# An antibody Fv against a PAAR domain-containing protein

The target was a PAAR domain-containing protein from Gammaproteobacteria: MNGKRVICLGDPTDHGGKVISAAQVKTTVNGRPVTTEGDLVYCPQCKGTFPITEGSPVMRFKGKGVVYEGMKTACGAILFASADELVIKS

The starting Fv, numbered sequentially along each chain: VH: EVQLVESGGGLVQPGGSLRLSCAASGYTFSDHIMNWVRQAPGKGLEWVGMIIVGADVKRYNQKFKDRFTISVDKSKNTLYLQMNSLRAEDTAVYYCARIGLYSQSSGLGYWGQGTLVTVSS VL: DIQMTQSPSSLSASVGDRVTITCRASKTINNNLAWYQQKPGKAPKLLIYSASTLQSGVPSRFSGSGSGTDFTLTISSLQPEDFATYYCQQSDTTVLTFGQGTKVEIK

Predicted structure:
């Protein structure tokens, strides 16, 4: 958890996509809902919607881990946190 | 056709500042990730940082994070590298590079010719 | 950060030789590896991405293999124009890392 950036609704991927769901937690960062494993990402490169396949093993909500920057979707896209240069410690 | 042209290199004293430009054409600028890569004389390639242009999300090699800033001007299709507090070890050719498709995993498919920065007393 | 280690640092080979260059990642990068060729005074040129996918316009004598941590670039029959330095680069994280390079000299 040390110094990891949390992925939120609307955050981009390296495939040119973005996170389109954040239904599982009410916690926000900079006013945007935090994501968990299984939340959906639109991917224009892979032409579809793909779940986030990774999550924190320790910070979990109803069995689904909170998603940090660098975690991936089912199509292999890498998630980037929108908060530039910010590090959110957990 | 994709074209990337760097400019703004030159001679600068230690402690000085310099802004590099990369003029991009032949594609939709905001759809792609852009990167800065440098190469010191006789040395290997070193990643400086990147920007997801459409989201304005930037990441840096931590070595440069406090001294170098990446930015864009979308109206001019131009990528910038602002370099501050320059040191002799920052002497290098600086390249801008675009990913080959939409993903960093597609590699850096398009490169400019590079611009030389020399930091010397 | 993921460290990328290339081997060897340099080599000499004759025209027609089969040349292999290796790249090892300090942790798994799946198939998120690219290979570049750089000739003196020129920008790097992408040869291979996703470990084994040949970039358009690159001669078929170049090939890539491997996954996880160990990767290989092969030139099946070395040509005079293949005199260059070769770099691997990982893209498995939000930070890109290059290997230190392998110089190929033709003798």
């Amino acid at each position: 958890m040390n110094g990891k950036r949390v992925i939120c609704l609307g955050d981009p991927t390296d495939h040119g996509g973005k996170v389109i769901s954040a239904a599982q937690v009410k916690t926000t960062v900079n006013g945007r809902p935090v994501t968990t494993e299984g939340d959906l990402v639109y991917c224009p490169q892979c032409k579809g919607t793909f779940p986030i396949t990774e999550g924190s093993p320790v910070m979990r909500f109803k069995g689904k881990g909170v998603v940090y920057e660098g975690m991936k979707t089912a199509c292999g896209a890498i998630l980037f946190a929108s908060a530039d240069e910010l590090v959110i410690k957990s | 056709e994709v074209q990337l042209v760097e400019s703004g290199g030159g001679l600068v004293q230690p402690g000085g500042s310099l802004r590099l430009s990369c003029a991009a054409s032949g594609y939709t600028f905001s759809d792609h990730i852009m990167n800065w890569v440098r190469q010191a004389p006789g040395k290997g390639l070193e990643w400086v940082g990147m920007i997801i242009v459409g989201a304005d999300v930037k990441r840096y090699n931590q070595k440069f994070k406090d001294r170098f800033t990446i930015s864009v001007d979308k109206s001019k299709n131009t990528l910038y590298l602002q370099m501050n507090s320059l040191r002799a070890e920052d002497t290098a050719v600086y390249y801008c590079a675009r990913i080959g498709l939409y993903s960093q995993s597609s590699g850096l498919g398009y490169w400019g010719q590079g611009t030389l920065v020399t930091v010397s007393s | 950060d993921i460290q990328m280690t290339q081997s060897p640092s340099s080599l000499s080979a004759s025209v027609g030789d089969r040349v292999t260059i290796t790249c090892r990642a300090s942790k798994t990068i799946n198939n998120n590896l690219a290979w570049y060729q750089q000739k003196p005074g020129k920008a790097p040129k992408l040869l291979i991405y996703s470990a084994s996918t040949l970039q358009s316009g690159v001669p078929s004598r170049f090939s890539g293999s491997g996954s996880g941590t160990d990767f290989t670039l092969t030139i099946s029959s070395l040509q005079p124009e293949d005199f260059a330095t070769y770099y691997c680069q990982q893209s498995d994280t939000t930070v890109l890392t290059f290997g230190q390079g392998t110089k190929v000299e033709i003798k």

All structures were computer models, and all binding effects were predicted from them rather than measured.

## The VH loops around the target's Asp14 and His15

The first variant combined VH G54Y and K58R. VH Gly54 had no steady target contact, and VH Lys58 only grazed the target's Asp84. The result was a better predicted binder and became the template. VH Tyr54 lay against the target's Gly16 and hydrogen-bonded to the backbone of Thr13 and Gly16, while VH Arg58 made no lasting contact. Glycine leaves its backbone exposed, which probably suited a ring with a polar tip.

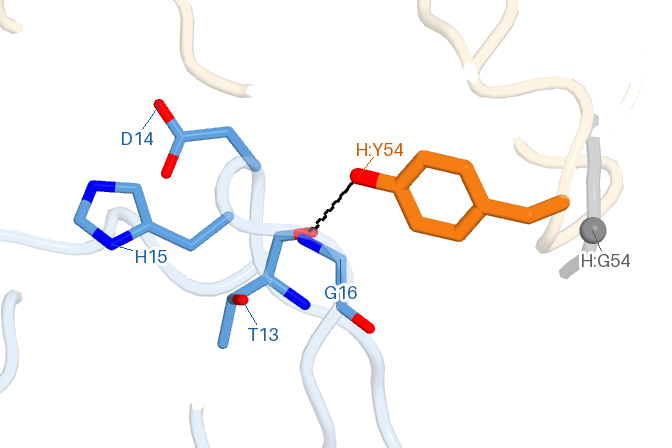
VH G54Y beside target Thr13, Asp14, His15 and Gly16, with the old side chain gray, the new one orange and the target blue. Throughout, dashed lines are the polar contacts of just the one model drawn; some don't hold up in repeat predictions, and the text doesn't count them.

VH Y54G and Y102Q replaced that tyrosine and another, which rested on the target's Gln45. This variant underperformed in silico. VH Gln102 still met Gln45, but VH Gly54 lost the backbone bonds, the likelier cause.

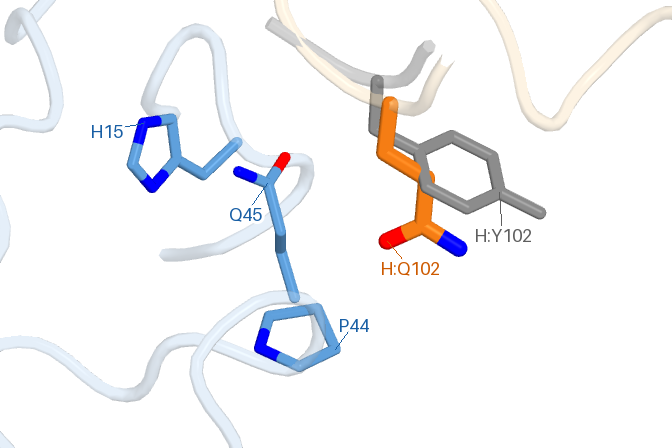
VH Y102Q with target His15, Pro44 and Gln45.

Next came VH Y102I and S103K, where the tyrosine had touched target Gln45 and the serine Asp14 and His15. A predicted gain made this the template. VH Ile102 only brushed those residues, VH Lys103 lay against His15, and VH Gln104 gained packing on Asp14. The loop may have settled better, though neither replacement could be credited alone.

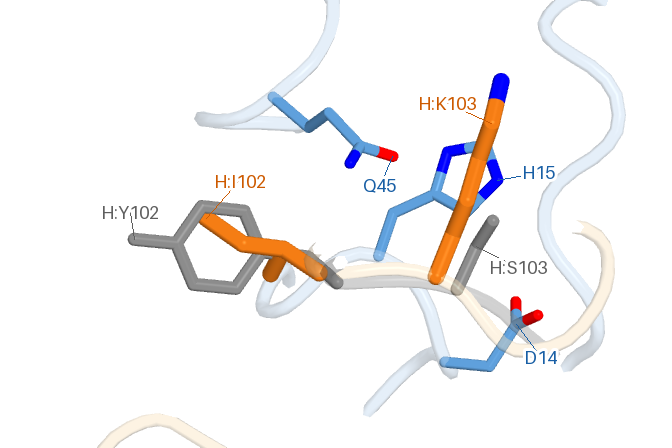
VH S103K and Y102I with target Asp14, His15 and Gln45.

VH V57M and K103W changed a valine on the target's Phe80 and the lysine on His15. The variant was less likely to bind, by the model. VH Met57 additionally reached Pro12, Ala81 and Ser82, while VH Trp103 left His15 for Gln45. The wider methionine contact perhaps could not offset that departure.

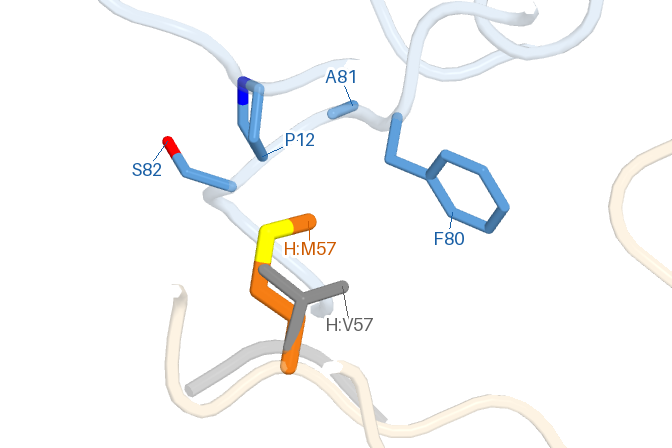
VH V57M with target Pro12, Phe80, Ala81 and Ser82.

VH Y54G and K103S reverted the residues on target Gly16 and His15. The predicted loss was large. VH Ser103 touched Asp14 and His15 and hydrogen-bonded to Gln45, but position 54 lost its contacts, and VH Gln104 lost its packing and backbone hydrogen bond with Asp14. Loosening two holds on one target loop probably compounded the cost.

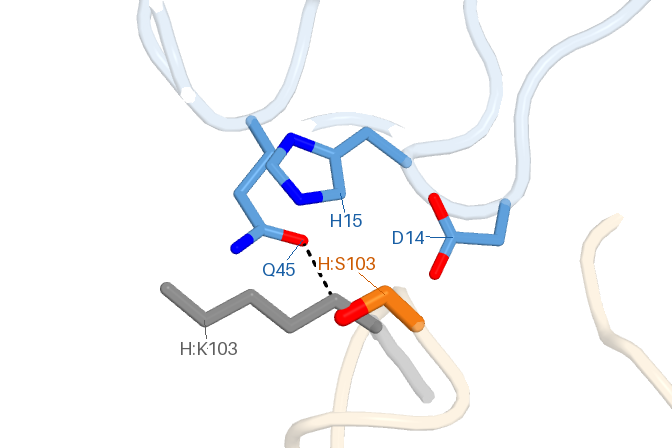
VH K103S with target Asp14, His15 and Gln45.

## CDR-L3 and the target's Glu69–Phe80 surface

VH K103N was paired with VL T94I. The lysine had sat on target His15, while the threonine hydrogen-bonded to Glu69 and packed against it and Phe80. The pair was predicted to bind more weakly. VH Asn103 bonded to His15, but VH Gln104 left Asp14. VL Ile94 added Gly70 and Ile78 contacts but had no hydroxyl for Glu69. Either lost bond could have mattered.

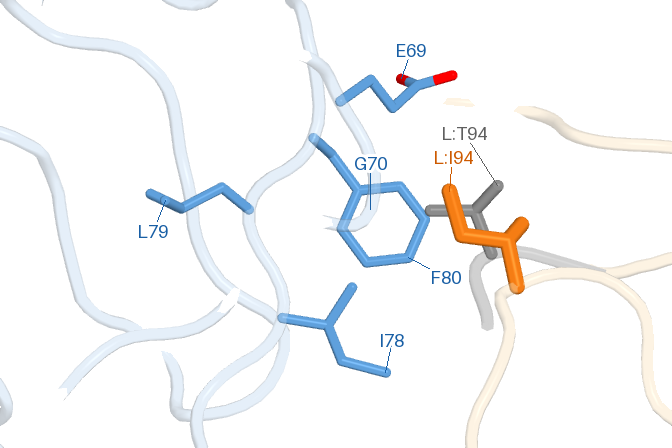
VL T94I with target Glu69, Gly70, Ile78 and Phe80.

VL T93I and T94N replaced neighboring threonines, the first skimming target Ile78 and the second bonded to Glu69. This was a far poorer predicted binder. No reliable pose emerged, so contacts could not explain why.

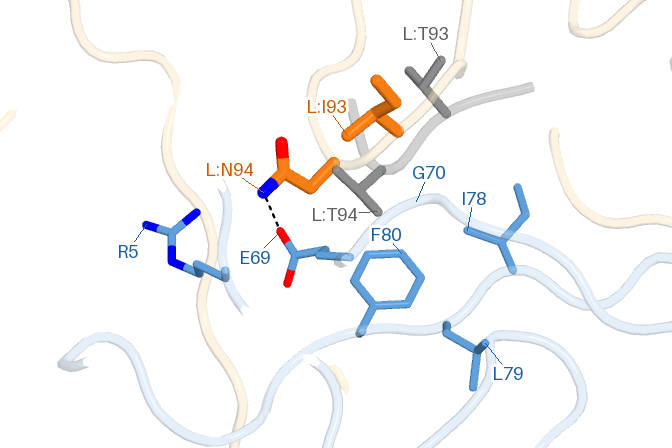
VL T94N and T93I with target Glu69, Gly70, Ile78 and Phe80.

VL T94N, at the Glu69 contact, returned with VH I102P, where isoleucine had brushed target Asp14, His15 and Gln45. The variant underperformed in silico. VL Asn94 kept the threonine's contacts, and VH Pro102 met Gln45, perhaps constraining its loop unfavorably. Since asparagine allowed a pose here, suspicion for the previous result shifted toward VL Ile93.

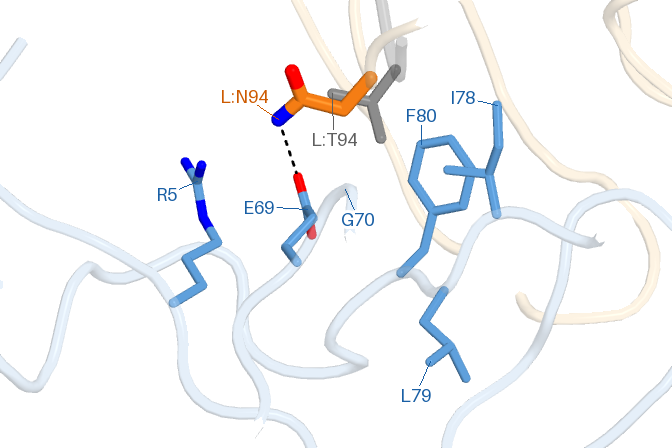
VL T94N with target Glu69, Ile78 and Phe80.

VL S91A and T93L replaced two hydroxyl-bearing residues that only grazed target Ile78. Binding was predicted to be much weaker. VL Ala91 had no steady contact, and VL Leu93 just reached Gly70. Farther away, VH Val57 left Phe80, VH Lys103 left His15, and VH Gln104 lost its Asp14 bond. The original pair may have helped seat the whole Fv.

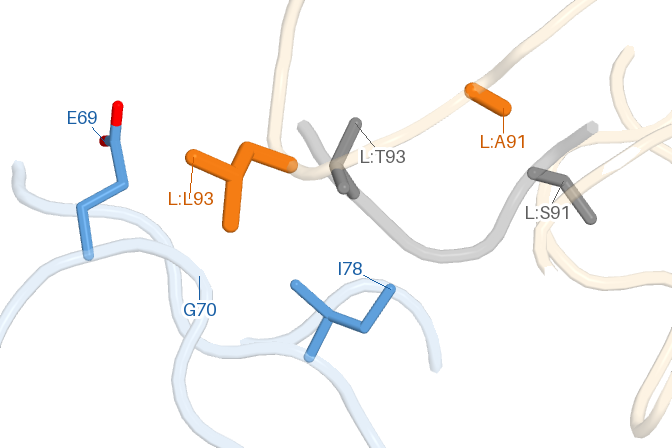
VL T93L and S91A with target Glu69, Gly70 and Ile78.

## CDR-H2 and CDR-H3 along the target's Pro12–Gly16 stretch

VH A55W and K103W put tryptophans where alanine had met target Pro12 and lysine His15. By the model, this variant was far less likely to bind, and it found no dependable pose. VH Trp103 had been accommodated earlier, so crowding at position 55 was a plausible cause.

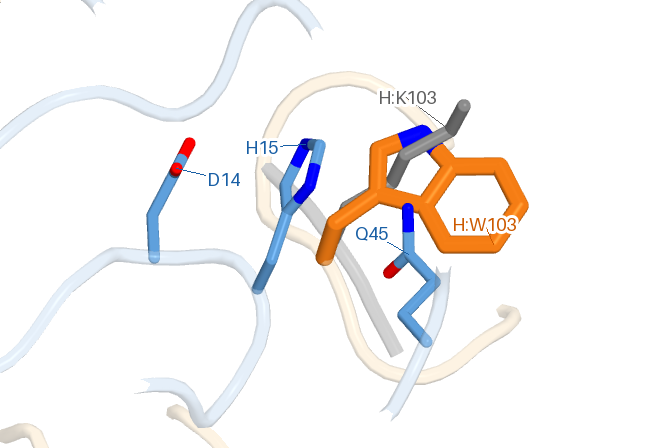
VH K103W with target Asp14, His15 and Gln45.

VH Y54N and S105R altered the tyrosine on target Gly16 and a serine at the edge of Asp14. A large predicted loss followed. VH Arg105 formed a salt bridge with Asp14, but VH Gln104 lost its bond there, and VH Asn54 scarcely reached Gly16. The new charge pair apparently could not replace the lost hydrogen bonds.

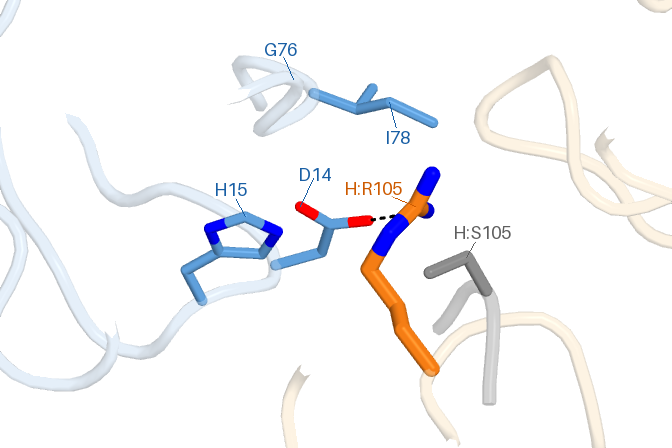
VH S105R with target Asp14, His15, Gly76 and Ile78.

VH I102G and Q104K replaced the lightly touching isoleucine and the glutamine bonded to target Asp14. The outcome was a poorer predicted binder. VH Gly102 made no steady contact, and VH Lys104 grazed Gln45 instead of pairing with Asp14. Glycine's flexibility may have let the loop drift.

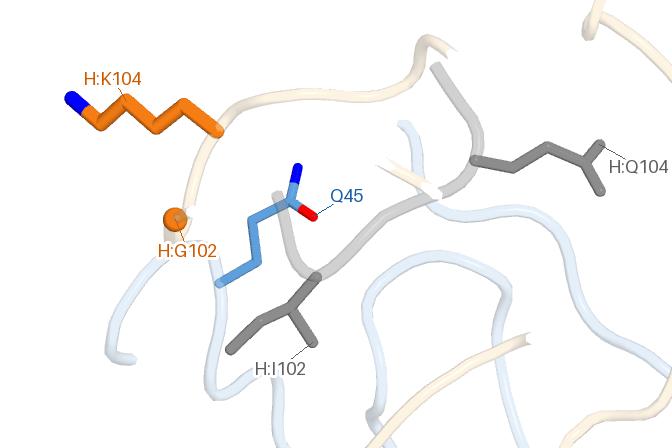
VH Q104K and I102G near target Gln45, with the old binder laid onto the new pose.

## Both faces of the interface and their supporting residues

VH Y54S and VL T94Y changed the residues bonded to the target's Thr13 and Gly16 backbone and to Glu69, respectively. The variant underperformed badly in silico. VL Tyr94 retained Glu69 and Phe80, but VH Ser54 lost contact and the pose shifted: VH Lys103 moved from His15 to Cys46, and VH Gln104 left Asp14. Serine was probably too short, and the new tyrosine's bulk may have added to the displacement.

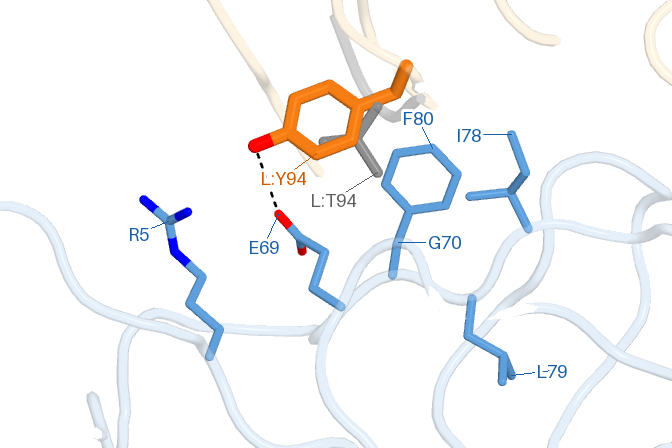
VL T94Y with target Glu69, Ile78 and Phe80.

VH H32Y and VL V95I replaced residues with no steady target contact. This variant was predicted to bind more tightly and became the template. Neither new side chain held the target, yet VH Tyr54 gained a bond to the Asp14 backbone, VH Val57 reached Ser82, and VH Arg59 formed a salt bridge with Asp84. The effect was presumably indirect, perhaps through better support of the loops.

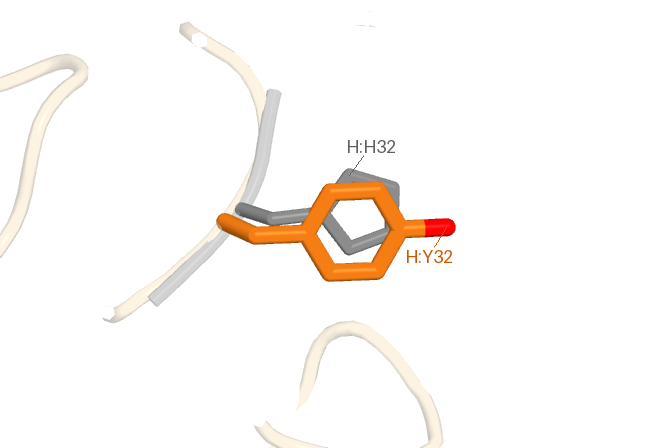
VH H32Y, with no target residue close enough to be drawn.

VH I102T and Q104H changed the isoleucine, now packed on target His15 and Gln45, and the glutamine on Asp14. The predicted loss was severe. In a shifted pose, VH Thr102 only skimmed Gln45, and VH His104 brushed His15, Cys46 and Cys75. VH Tyr54 gained Pro12 and Gly17 contacts but lost its Asp14 bond, and VH Lys103 left His15. Releasing Asp14 probably let the Fv slide.

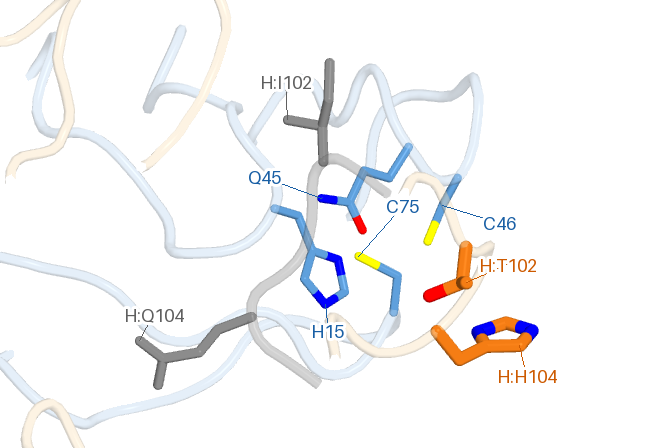
VH Q104H and I102T with target His15, Gln45, Cys46 and Cys75, the old binder laid onto the new pose.

VL T93M and T94R lengthened the side chains beside target Ile78 and on Glu69 and Phe80. The variant was much less likely to bind, by the model. Although arginine might have paired with Glu69, no trustworthy pose appeared, possibly for lack of room.

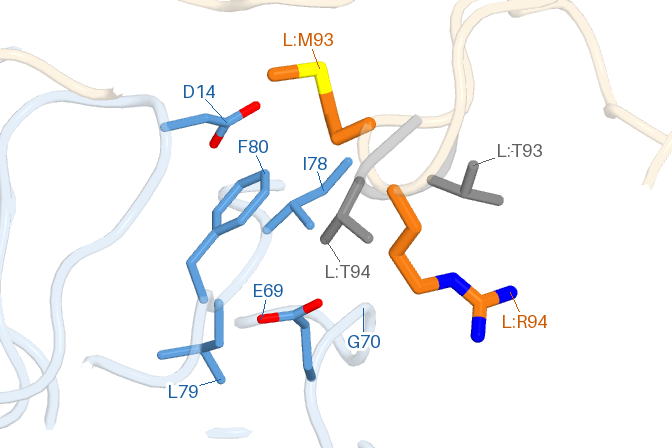
VL T94R and T93M with target Glu69, Gly70, Ile78 and Phe80.

VH Q104M, at the Asp14 contact, was combined with VL T93M, beside target Ile78. This was a much poorer predicted binder. VH Met104 kept the backbone bond and also reached Phe80, while VL Met93 still grazed Ile78, so the contacts offered no explanation. Every variant replacing VL Thr93 had brought a large predicted loss, suggesting a structural role.

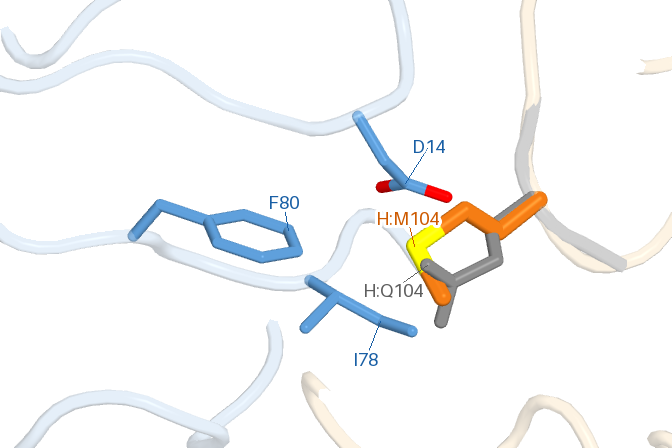
VH Q104M with target Asp14, Ile78 and Phe80.

VH R59K came with VH I102E, where isoleucine had met target His15 and Gln45. The arginine had formed salt bridges with Glu69 and Asp84, bonded to the Ala81 backbone, and packed on Phe80 and the like-charged Arg5. Much weaker binding was predicted. VH Lys59 kept Glu69 and Phe80 but lost Asp84 and Ala81, and VH Glu102 hardly reached Gln45. Hydrogen bonds from VH Tyr54 and Gln104 to Asp14, and from VL Thr94 to Glu69, also disappeared. Lysine probably could not span the partners of arginine's broad guanidinium group, and glutamate near Asp14 may have added repulsion.

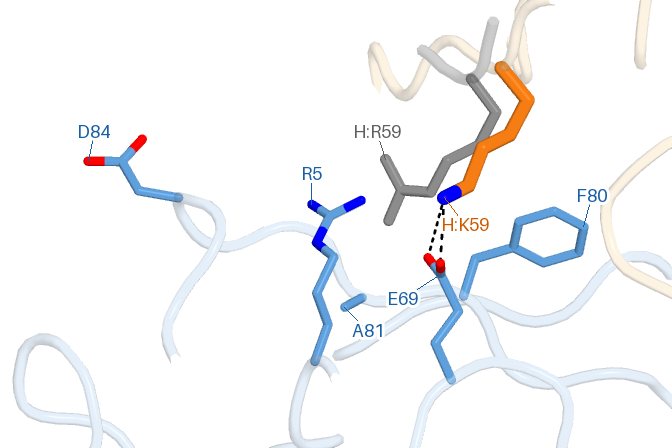
VH R59K with target Arg5, Glu69, Phe80, Ala81 and Asp84.

## The interface as a whole

The best design carried VH H32Y, G54Y, K58R, Y102I and S103K with VL V95I. It was a far better predicted binder than the start, with a confidently modelled interface: VH: EVQLVESGGGLVQPGGSLRLSCAASGYTFSDYIMNWVRQAPGKGLEWVGMIIVYADVRRYNQKFKDRFTISVDKSKNTLYLQMNSLRAEDTAVYYCARIGLIKQSSGLGYWGQGTLVTVSS VL: DIQMTQSPSSLSASVGDRVTITCRASKTINNNLAWYQQKPGKAPKLLIYSASTLQSGVPSRFSGSGSGTDFTLTISSLQPEDFATYYCQQSDTTILTFGQGTKVEIK

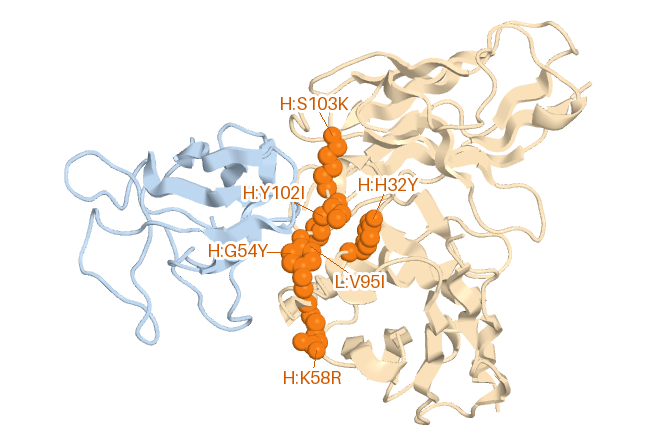
The final complex, with the target pale blue, the binder pale orange and side chains differing from the start as orange spheres.

Along the target's Pro12–Gly16 stretch, the predictions favored a long, hydrogen-bonding aromatic at VH 54 and a small residue at VH 55. They also favored VH Ile102 and Lys103 against His15, with VH Ile33 and Gln104 on Asp14.

Around the target's Phe80, the preferred arrangement was hydrophobic cover from VH Met50, Ile52 and Val57, with VH Arg59 spanning Glu69 and Asp84. A small hydrogen-bond donor, VL Thr94, served Glu69, and the acidic VL Asp92 paired with Lys72.

Because replacements were always tested in pairs, these preferences remained inferences. The predictions argued against shortening VH Tyr54, placing tryptophan at VH 55 or 103, enlarging VL Thr93 or Thr94, and trading the hold on Asp14 for new contacts elsewhere.